# Fitting a minibinder to a YchJ-like domain

The binder covers a surface built from a target helix, the neighboring strands and nearby loops, where aromatic side chains lie among acidic ones. The target is a YchJ-like middle NTF2-like domain-containing protein from Campylobacterota, possibly just one domain of it.

Target sequence: MKCYCKSGLDFSECCEPILRVQKPATTALSLMRSRYSAYCLGDVNYLQATTHDHTWSDEELKFIQDWADNSLWQHLEIIESSDDIVEFKAYYIFDHVQHLHHERSTFIKINDMYKYVDGEIYEDKVKFTNNQKCICGSGVKYKRCCLPKLKK

Starting binder, 63 residues: MKDEREIIREFIKEIYKEMIKILYELYKEARKRSDSDGDGEFDPDEFYQIMKELRKFMREAMQ

Co-folded model of the target and the binder:
């Protein structure tokens, strides 16, 4: 199957070995992609384990779990990546409404392993309509692509 | 044996935890209202942003 992170690679050759801790994420981008895949899978333990110098409270975990579990992650766009920075746009659907998460994330490398530190979140104004082509890249209108996949 | 800086850091951690609890209660209430209205104005990204701002504040205060 193709990887959740939208890299175009097979999951087994992309995020799966990193998520299963079989090999380290060797770049900030590869860690970011593995964390994106974790959101798609609802694996909040992976997200906590890969966050530098912060232990989430029960309420933080519940929020992140709810957000991940109730989102359909449509598309991931990488704006910029470097040794310690990844800026990206993640398009998703939550409760039948399309949203954009635009973040410029900072990473740190410790003992040849990357961890997520924090990120700046931008407020982009994006208008979504049911009649426009779906952001997932299918070439089909949203109302005939991702909208029917949502639970009632 | 604790110095004053460690006492302040522990206090800041407790404030952070309480603020996150309040934020999460507001999230649940806002989500409940959105389900009732069905208008789709609920934006989980806004709550995530506030949570990260609180975490950033705690980290800076812990310096």
């Amino acid at each position: 199957m193709k990887c959740y992170c939208k890299s175009g690679l097979d999951f087994s050759e992309c995020c799966e070995p990193i998520l299963r801790v079989q090999k380290p994420a060797t770049t900030a981008l590869s860690l970011m992609r593995s964390r994106y895949s974790a959101y798609c899978l609802g694996d909040v333990n992976y997200l906590q384990a890969t966050t530098h110098d912060h232990t989430w409270s029960d309420e933080e975990l519940k929020f992140i779990q709810d957000w991940a579990d109730n989102s359909l992650w449509q598309h991931l766009e990488i704006i910029e990546s470097s040794d310690d920075i990844v800026e990206f746009k993640a398009y998703y659907i939550f409760d039948h409404v399309q949203h954009l998460h635009h973040e410029r994330s900072t990473f740190i490398k410790i003992n040849d392993m990357y961890k997520y530190v924090d990120g700046e979140i931008y407020e982009d104004k994006v208008k979504f309509t049911n009649n426009q082509k779906c952001i997932c890249g299918s070439g089909v209108k949203y109302k005939r692509c991702c909208l029917p996949k949502l639970k009632k | 044996m604790k110095d004053e800086r460690e006492i302040i850091r522990e206090f800041i951690k407790e404030i952070y935890k309480e603020m996150i609890k309040i934020l999460y209660e507001l999230y649940k209430e806002a989500r409940k209202r959105s389900d009732s209205d069905g208008d789709g104005e609920f934006d989980p990204d806004e709550f995530y942003q506030i949570m990260k701002e609180l975490r950033k504040f705690m980290r800076e205060a812990m310096q």

The binder meets this surface with two helices and their connecting loop. Every structure and binding effect described here is computed, not measured. Each mutant is compared with the parent, the best design so far. Replacements are always in the binder, and the partners they touch belong to the target.

## 1. Positions 35, 48 and 55

Is predicted binding worse or better with aspartate 35 to serine, tyrosine 48 to lysine and arginine 55 to serine? On the first helix, Asp35 sits near the like-charged Asp95. On the second, Tyr48 rests against Phe63, Ile64, Trp67, His101 and Ile121, while Arg55 touches His54 and hydrogen-bonds to the His52 backbone.

Worse, so the parent stays. Ser35 only grazes Asp95, Ser55 bonds to Glu60, and Lys48 bonds to Tyr39 while keeping Phe63 and Trp67. A charge in such greasy surroundings may be costly, though any of the replacements could contribute.

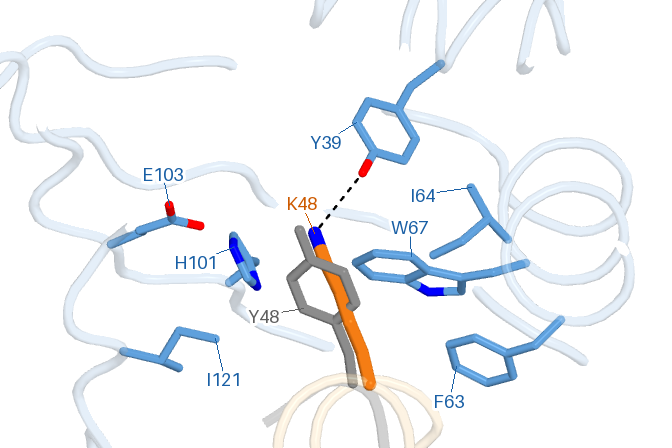
Tyrosine 48 to lysine near Tyr39, Phe63 and Trp67, with the old side chain gray, the new one orange and target residues blue. Here and below, any dashes link polar atoms that lie close in one sampled model; a bond that most other predictions lack is treated as absent in the text.

## 2. Positions 16 and 48

What would you expect from tyrosine 16 to serine with tyrosine 48 to tryptophan? Tyr16, on the first helix, touches His54 and hydrogen-bonds to Glu60; Tyr48 occupies the hollow beside Phe63 and Trp67.

Expect weaker binding, likely. Ser16 has no lasting contact, and Trp48 gains Trp56 but gives up His101 and Ile121. The larger ring may fit awkwardly, or serine may be too short.

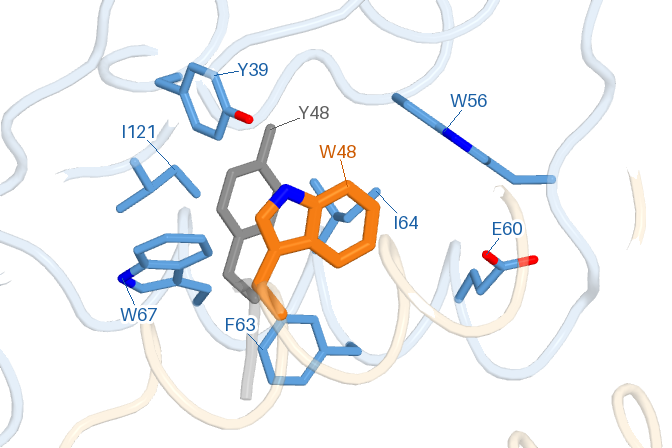
Tyrosine 48 to tryptophan among the target's Trp56, Phe63, Ile64 and Trp67.

## 3. Positions 51 and 52

Is it true that methionine 51 to phenylalanine with lysine 52 to glutamine would impair recognition? Both lie on the second helix. Met51 touches Glu60 and Phe63; Lys52 pairs with Asp118, bonds to Tyr116 and contacts Gly119 and Ile121.

Not true; predicted recognition improves, and this mutant becomes the parent. Phe51 keeps the same partners, while Gln52 retains Tyr116 and Ile121 without the salt bridge. A rigid ring may pack better against Phe63, but the credit cannot be divided.

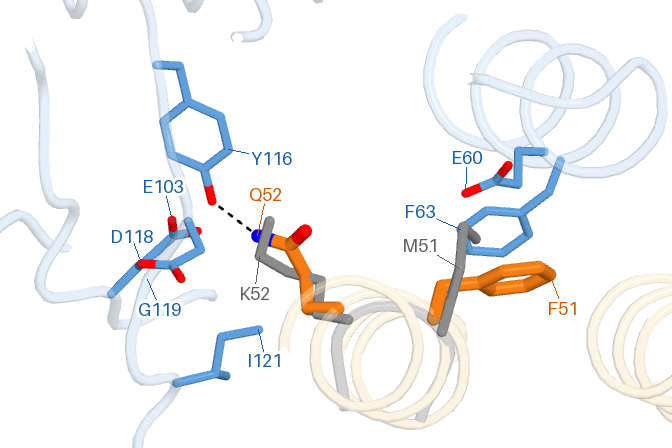
Methionine 51 to phenylalanine and lysine 52 to glutamine, near the target's Phe63, Tyr116 and Asp118.

## 4. Positions 24, 27 and 42

Does combining tyrosine 24 to threonine, tyrosine 27 to leucine and phenylalanine 42 to tryptophan reduce binding? On the first helix, Tyr24 covers Glu59, Lys62 and Phe63, and Tyr27 touches Phe63 and bonds to Asp66. Phe42, in the loop, meets Phe94.

Yes, it sharply reduces predicted binding. Thr24 keeps only Lys62, Leu27 packs broadly but cannot hydrogen-bond, and Trp42 has no stable partner. The binder's Arg31 also loses its salt bridges, suggesting that these aromatics help seat the helix.

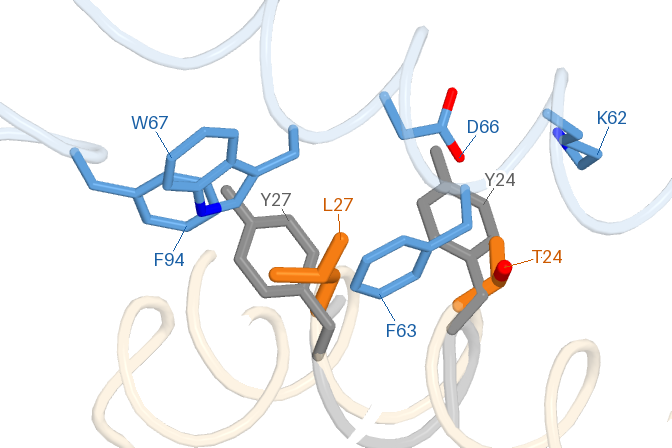
Tyrosine 24 to threonine and tyrosine 27 to leucine near the target's Lys62, Phe63 and Asp66, with the old binder overlaid on the new pose.

## 5. Positions 20 and 48

Is predicted binding worse or better with isoleucine 20 to methionine and tyrosine 48 to alanine? Ile20, on the first helix, leans on Glu60, and Tyr48 still fills its hollow.

Neither; it is about unchanged, and the parent stays. Met20 reaches Ser57 and Glu59, and Ala48 still touches Phe63 and Trp67. Either the tyrosine contributes less than its contacts suggest, or methionine compensates.

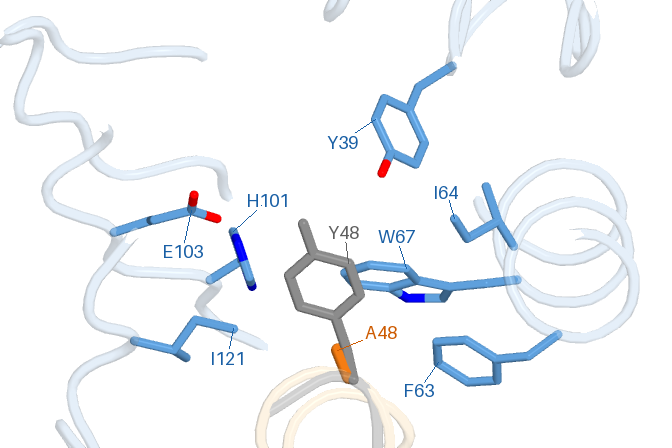
Tyrosine 48 to alanine beside the target's Phe63, Trp67 and Ile121.

## 6. Positions 24 and 43

What would you expect from tyrosine 24 to isoleucine with aspartate 43 to proline? Tyr24 spans Glu59, Lys62 and Phe63, while Asp43, in the loop, hydrogen-bonds to His99.

Expect much weaker binding, probably. Ile24 reaches only Glu59, and Pro43 touches His99 without bonding. The lost cover over Phe63 plausibly matters, and proline may distort the loop, since the binder's Phe42 leaves Phe94.

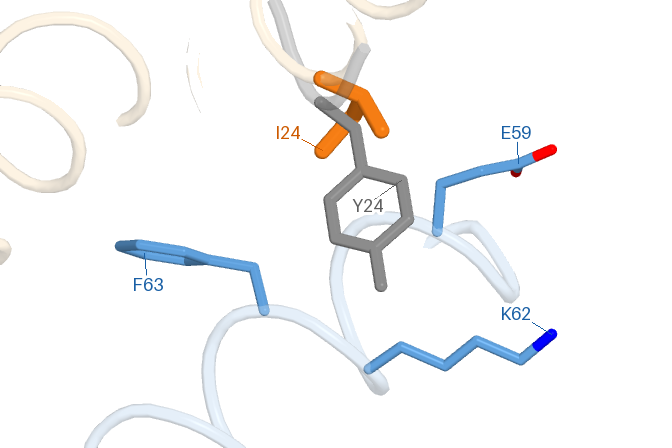
Tyrosine 24 to isoleucine opposite the target's Glu59, Lys62 and Phe63.

## 7. Positions 24, 31 and 43

Is it true that tyrosine 24 to leucine, arginine 31 to leucine and aspartate 43 to alanine would impair recognition? Tyr24 and Asp43 sit as before. Arg31, on the first helix, forms salt bridges with Asp66 and Asp95, bonds to Asn70 and touches Phe94.

True, predicted recognition is impaired. Leu24 keeps Glu59 and Phe63, Leu31 keeps only Phe94, and Ala43 hardly reaches His99. Leucine may partly imitate the tyrosine's packing, but it cannot replace arginine's charge.

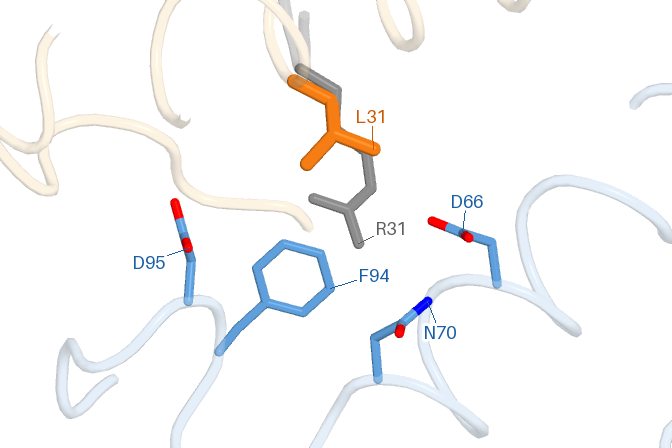
Arginine 31 to leucine near the target's Asp66, Asn70, Phe94 and Asp95.

## 8. Positions 16 and 31

Does tyrosine 16 to phenylalanine with arginine 31 to threonine reduce binding? Tyr16 bonds to Glu60, and Arg31 links Asp66, Asn70 and Asp95.

Yes, predicted binding falls. Phe16 has no lasting partner, and Thr31 touches only Phe94. The binder's Ser34 picks up a bond to Asp95, apparently too little to offset the lost polar contacts.

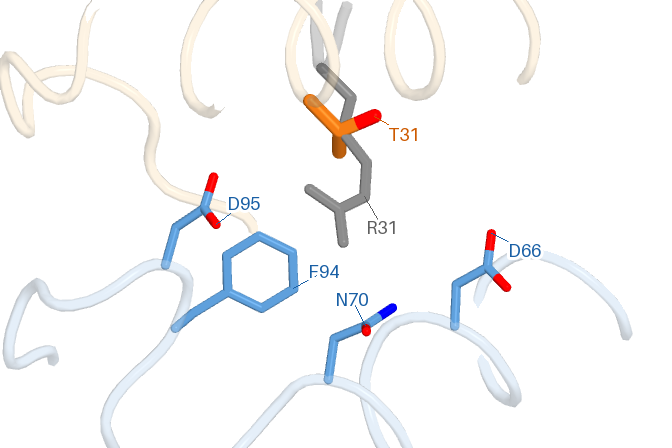
Arginine 31 to threonine facing the target's Asp66, Phe94 and Asp95.

## 9. Positions 56 and 59

Is predicted binding worse or better with lysine 56 to arginine and arginine 59 to lysine? Late in the second helix, Lys56 touches Asp118 and Arg59 forms a salt bridge with it.

Neither; it stays about level, and the parent is kept. Arg56 takes over the salt bridge and bonds to the Gly119 backbone, while Lys59 turns to the His52 backbone. Asp118 seems content with a positive partner from either position.

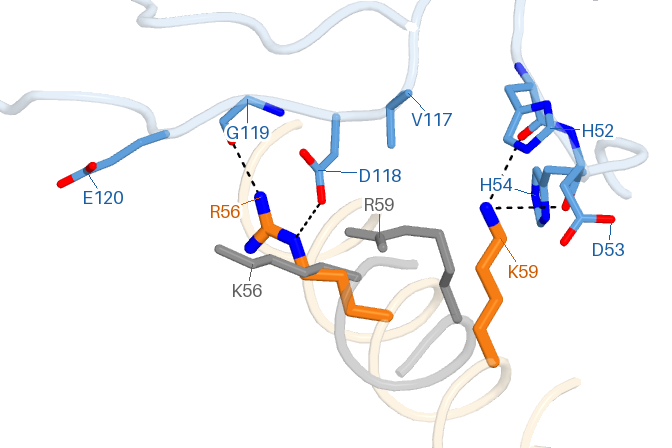
Lysine 56 to arginine and arginine 59 to lysine around the target's His52, Asp118 and Gly119.

## 10. Positions 48, 52 and 59

What would you expect from tyrosine 48 to alanine, glutamine 52 to leucine and arginine 59 to lysine? Tyr48 fills the hollow, Gln52 bonds to Tyr116, and Arg59 pairs with Asp118.

Expect roughly unchanged binding, so the parent stays. Ala48 keeps Phe63 and Trp67, Leu52 lies against Asp118, Gly119 and Ile121, and Lys59 only brushes the target. Alanine is now tolerated without Met20, suggesting that the ring at 48 is dispensable.

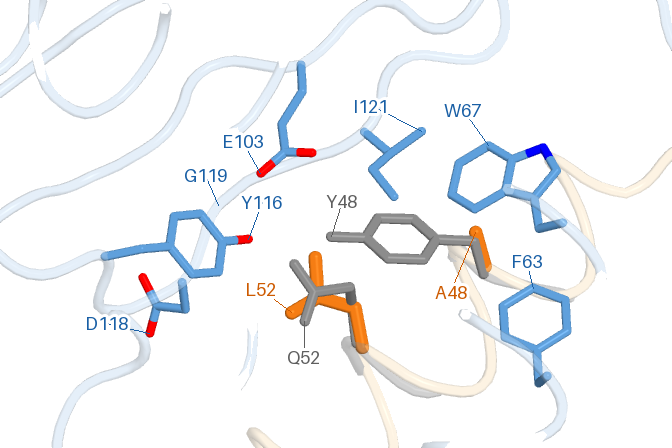
Tyrosine 48 to alanine and glutamine 52 to leucine near the target's Trp67, Tyr116 and Ile121.

## 11. Positions 16 and 27

Is it true that tyrosine 16 to methionine with tyrosine 27 to glutamate would impair recognition? Tyr16 bonds to Glu60; Tyr27 rests on Phe63 and bonds to Asp66.

True, and the predicted loss is large. Met16 merely touches Glu60, while Glu27 abandons Phe63 and puts a negative charge beside Asp66. Repulsion in place of a bonded ring is the likeliest cause.

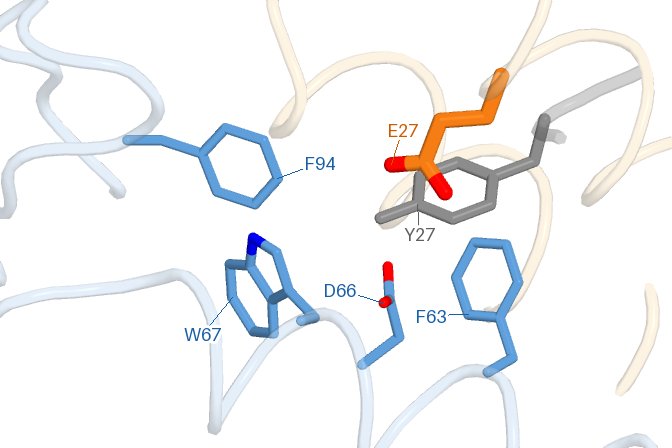
Tyrosine 27 to glutamate beside the target's Phe63 and Asp66.

## 12. Positions 20, 35 and 45

Does combining isoleucine 20 to methionine, aspartate 35 to lysine and aspartate 45 to threonine reduce binding? Ile20 touches Glu60, Asp35 sits near Asp95, and Asp45, early in the second helix, bonds to His101.

No, it increases predicted binding, and this mutant becomes the parent. Met20 reaches Ser57 and Glu59, Lys35 lies against Asp95, and Thr45 bonds to both Tyr92 and His101. Relieved repulsion and added hydrogen bonds are plausible reasons, though no replacement is tested alone.

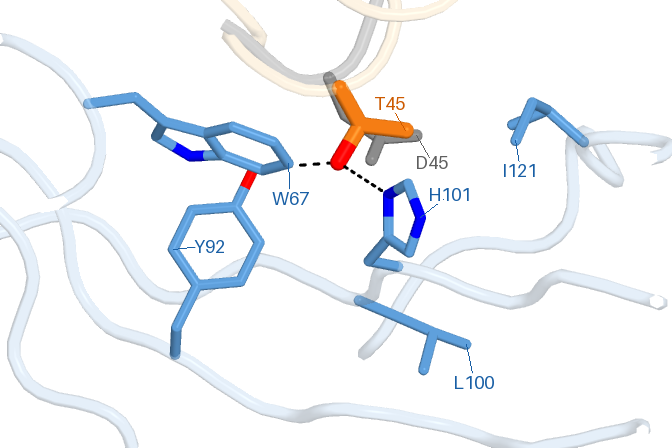
Aspartate 45 to threonine next to the target's Tyr92 and His101.

## 13. Positions 31 and 51

Is predicted binding worse or better with arginine 31 to glutamate and phenylalanine 51 to isoleucine? Arg31 bridges Asp66 and Asp95, and Phe51 now covers Glu59, Glu60 and Phe63.

Worse. Glu31 keeps Phe94 but confronts Asp66 with a like charge, and Ile51 loses Glu59. The charge reversal probably hurts, consistent with the other mutants lacking this arginine.

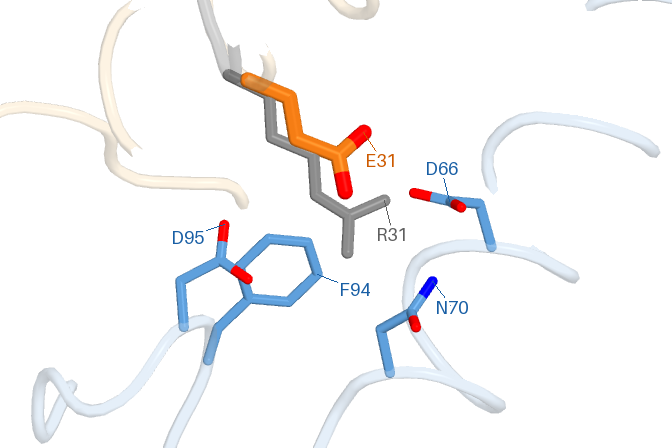
Arginine 31 to glutamate among the target's Asp66, Asn70, Phe94 and Asp95.

## 14. Positions 51, 55 and 59

What would you expect from phenylalanine 51 to tryptophan, arginine 55 to alanine and arginine 59 to tyrosine? Phe51 lies against Phe63. In this parent, Arg55 pairs with Asp53 and Glu60 and touches Thr55 and Trp56, while Arg59 also pairs with Asp53.

Expect far weaker binding, likely. The binder shifts: Trp51 reaches Trp56 and Ile64 and bonds to Glu60, Ala55 loses contact, and Tyr59 lies on His52, Asp53 and Val117. The extra packing apparently cannot repay the lost salt bridges, and tryptophan's bulk may force the shift.

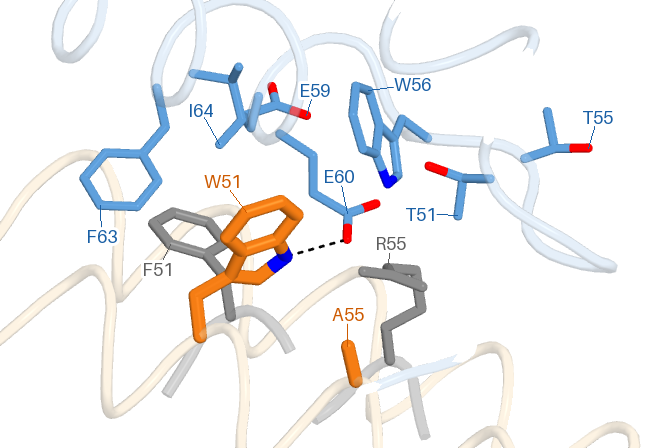
Phenylalanine 51 to tryptophan and arginine 55 to alanine near the target's Trp56, Glu60 and Phe63.

## 15. Positions 43 and 49

Is it true that aspartate 43 to serine with glutamine 49 to lysine would impair recognition? Asp43 now touches His99 and pairs with Lys125; Gln49, on the second helix, touches Ile121.

Not true; predicted recognition stays steady, and the parent remains. Ser43 only grazes Tyr92 and His99, while Lys49 keeps Ile121 and pairs with Glu123. One salt bridge may simply offset the other.

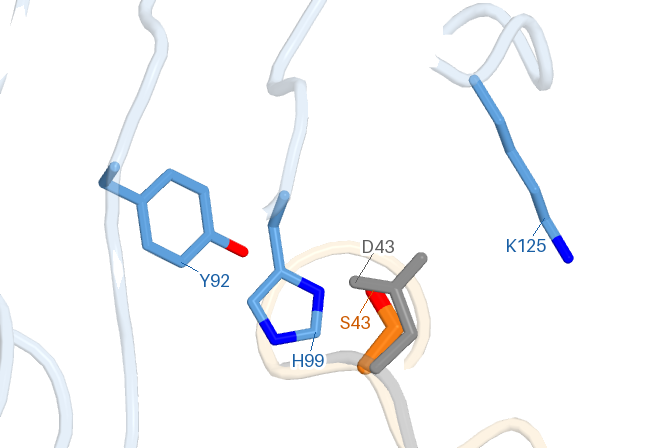
Aspartate 43 to serine near the target's Tyr92, His99 and Lys125.

## 16. Positions 16, 49 and 56

Does combining tyrosine 16 to tryptophan, glutamine 49 to lysine and lysine 56 to arginine reduce binding? Tyr16 now only brushes Thr55, Gln49 touches Ile121, and Lys56 pairs with Asp118.

No, predicted binding holds, and the parent stays. Trp16 touches Ser57, Lys49 pairs with Glu123, and Arg56 keeps Asp118 while bonding to the Gly119 backbone. The contacts do not explain why these additions bring no gain.

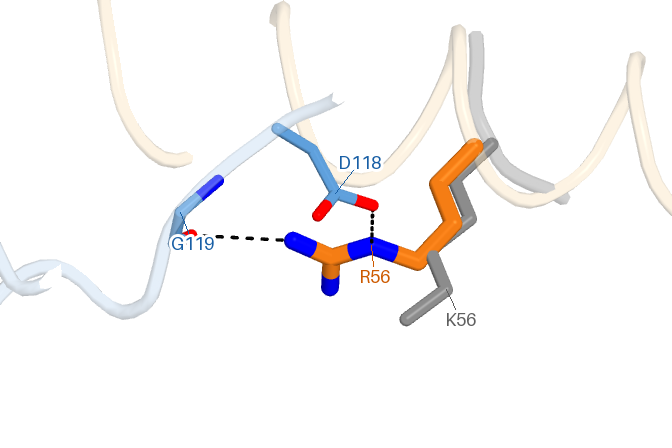
Lysine 56 to arginine beside the target's Asp118 and Gly119.

## What the target wants

The best design is mutant 12, which carries Met20, Lys35, Thr45, Phe51 and Gln52. It is predicted to bind better than the starting design, with a confidently modelled interface.

Final sequence: MKDEREIIREFIKEIYKEMMKILYELYKEARKRSKSDGDGEFDPTEFYQIFQELRKFMREAMQ

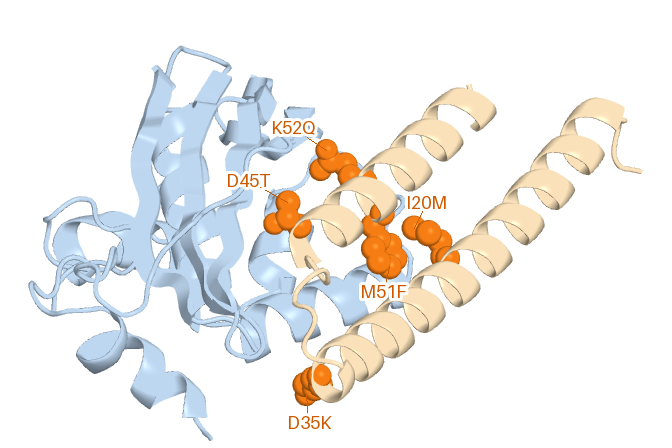
The final complex, with the target pale blue, the binder pale orange and side chains that differ from the start as orange spheres.

Although replacements always come in groups, the predictions favor a consistent arrangement: binder tyrosines at 24 and 27 and a phenylalanine at 51, gathered around the target's Phe63. They also favor arginine at 31, facing the target's Asp66 and Asp95, and at 55, facing Asp53 and Glu60. Lysine at 35, hydrogen-bonding threonine at 45, methionine at 20 and glutamine at 52 accompany the gains.

Binder positions 49 and 56 look more forgiving, 59 accepts lysine, and 48 tolerates alanine, although mutants with lysine or tryptophan at 48 fare worse. The predictions argue against shrinking the tyrosines at 24 and 27, stripping the arginines at 31 and 55, or pointing an acidic side chain at the target's Asp66. Proline at 43 and tryptophan at 42 or 51 also call for caution, since each appears only in a mutant predicted to bind far more weakly.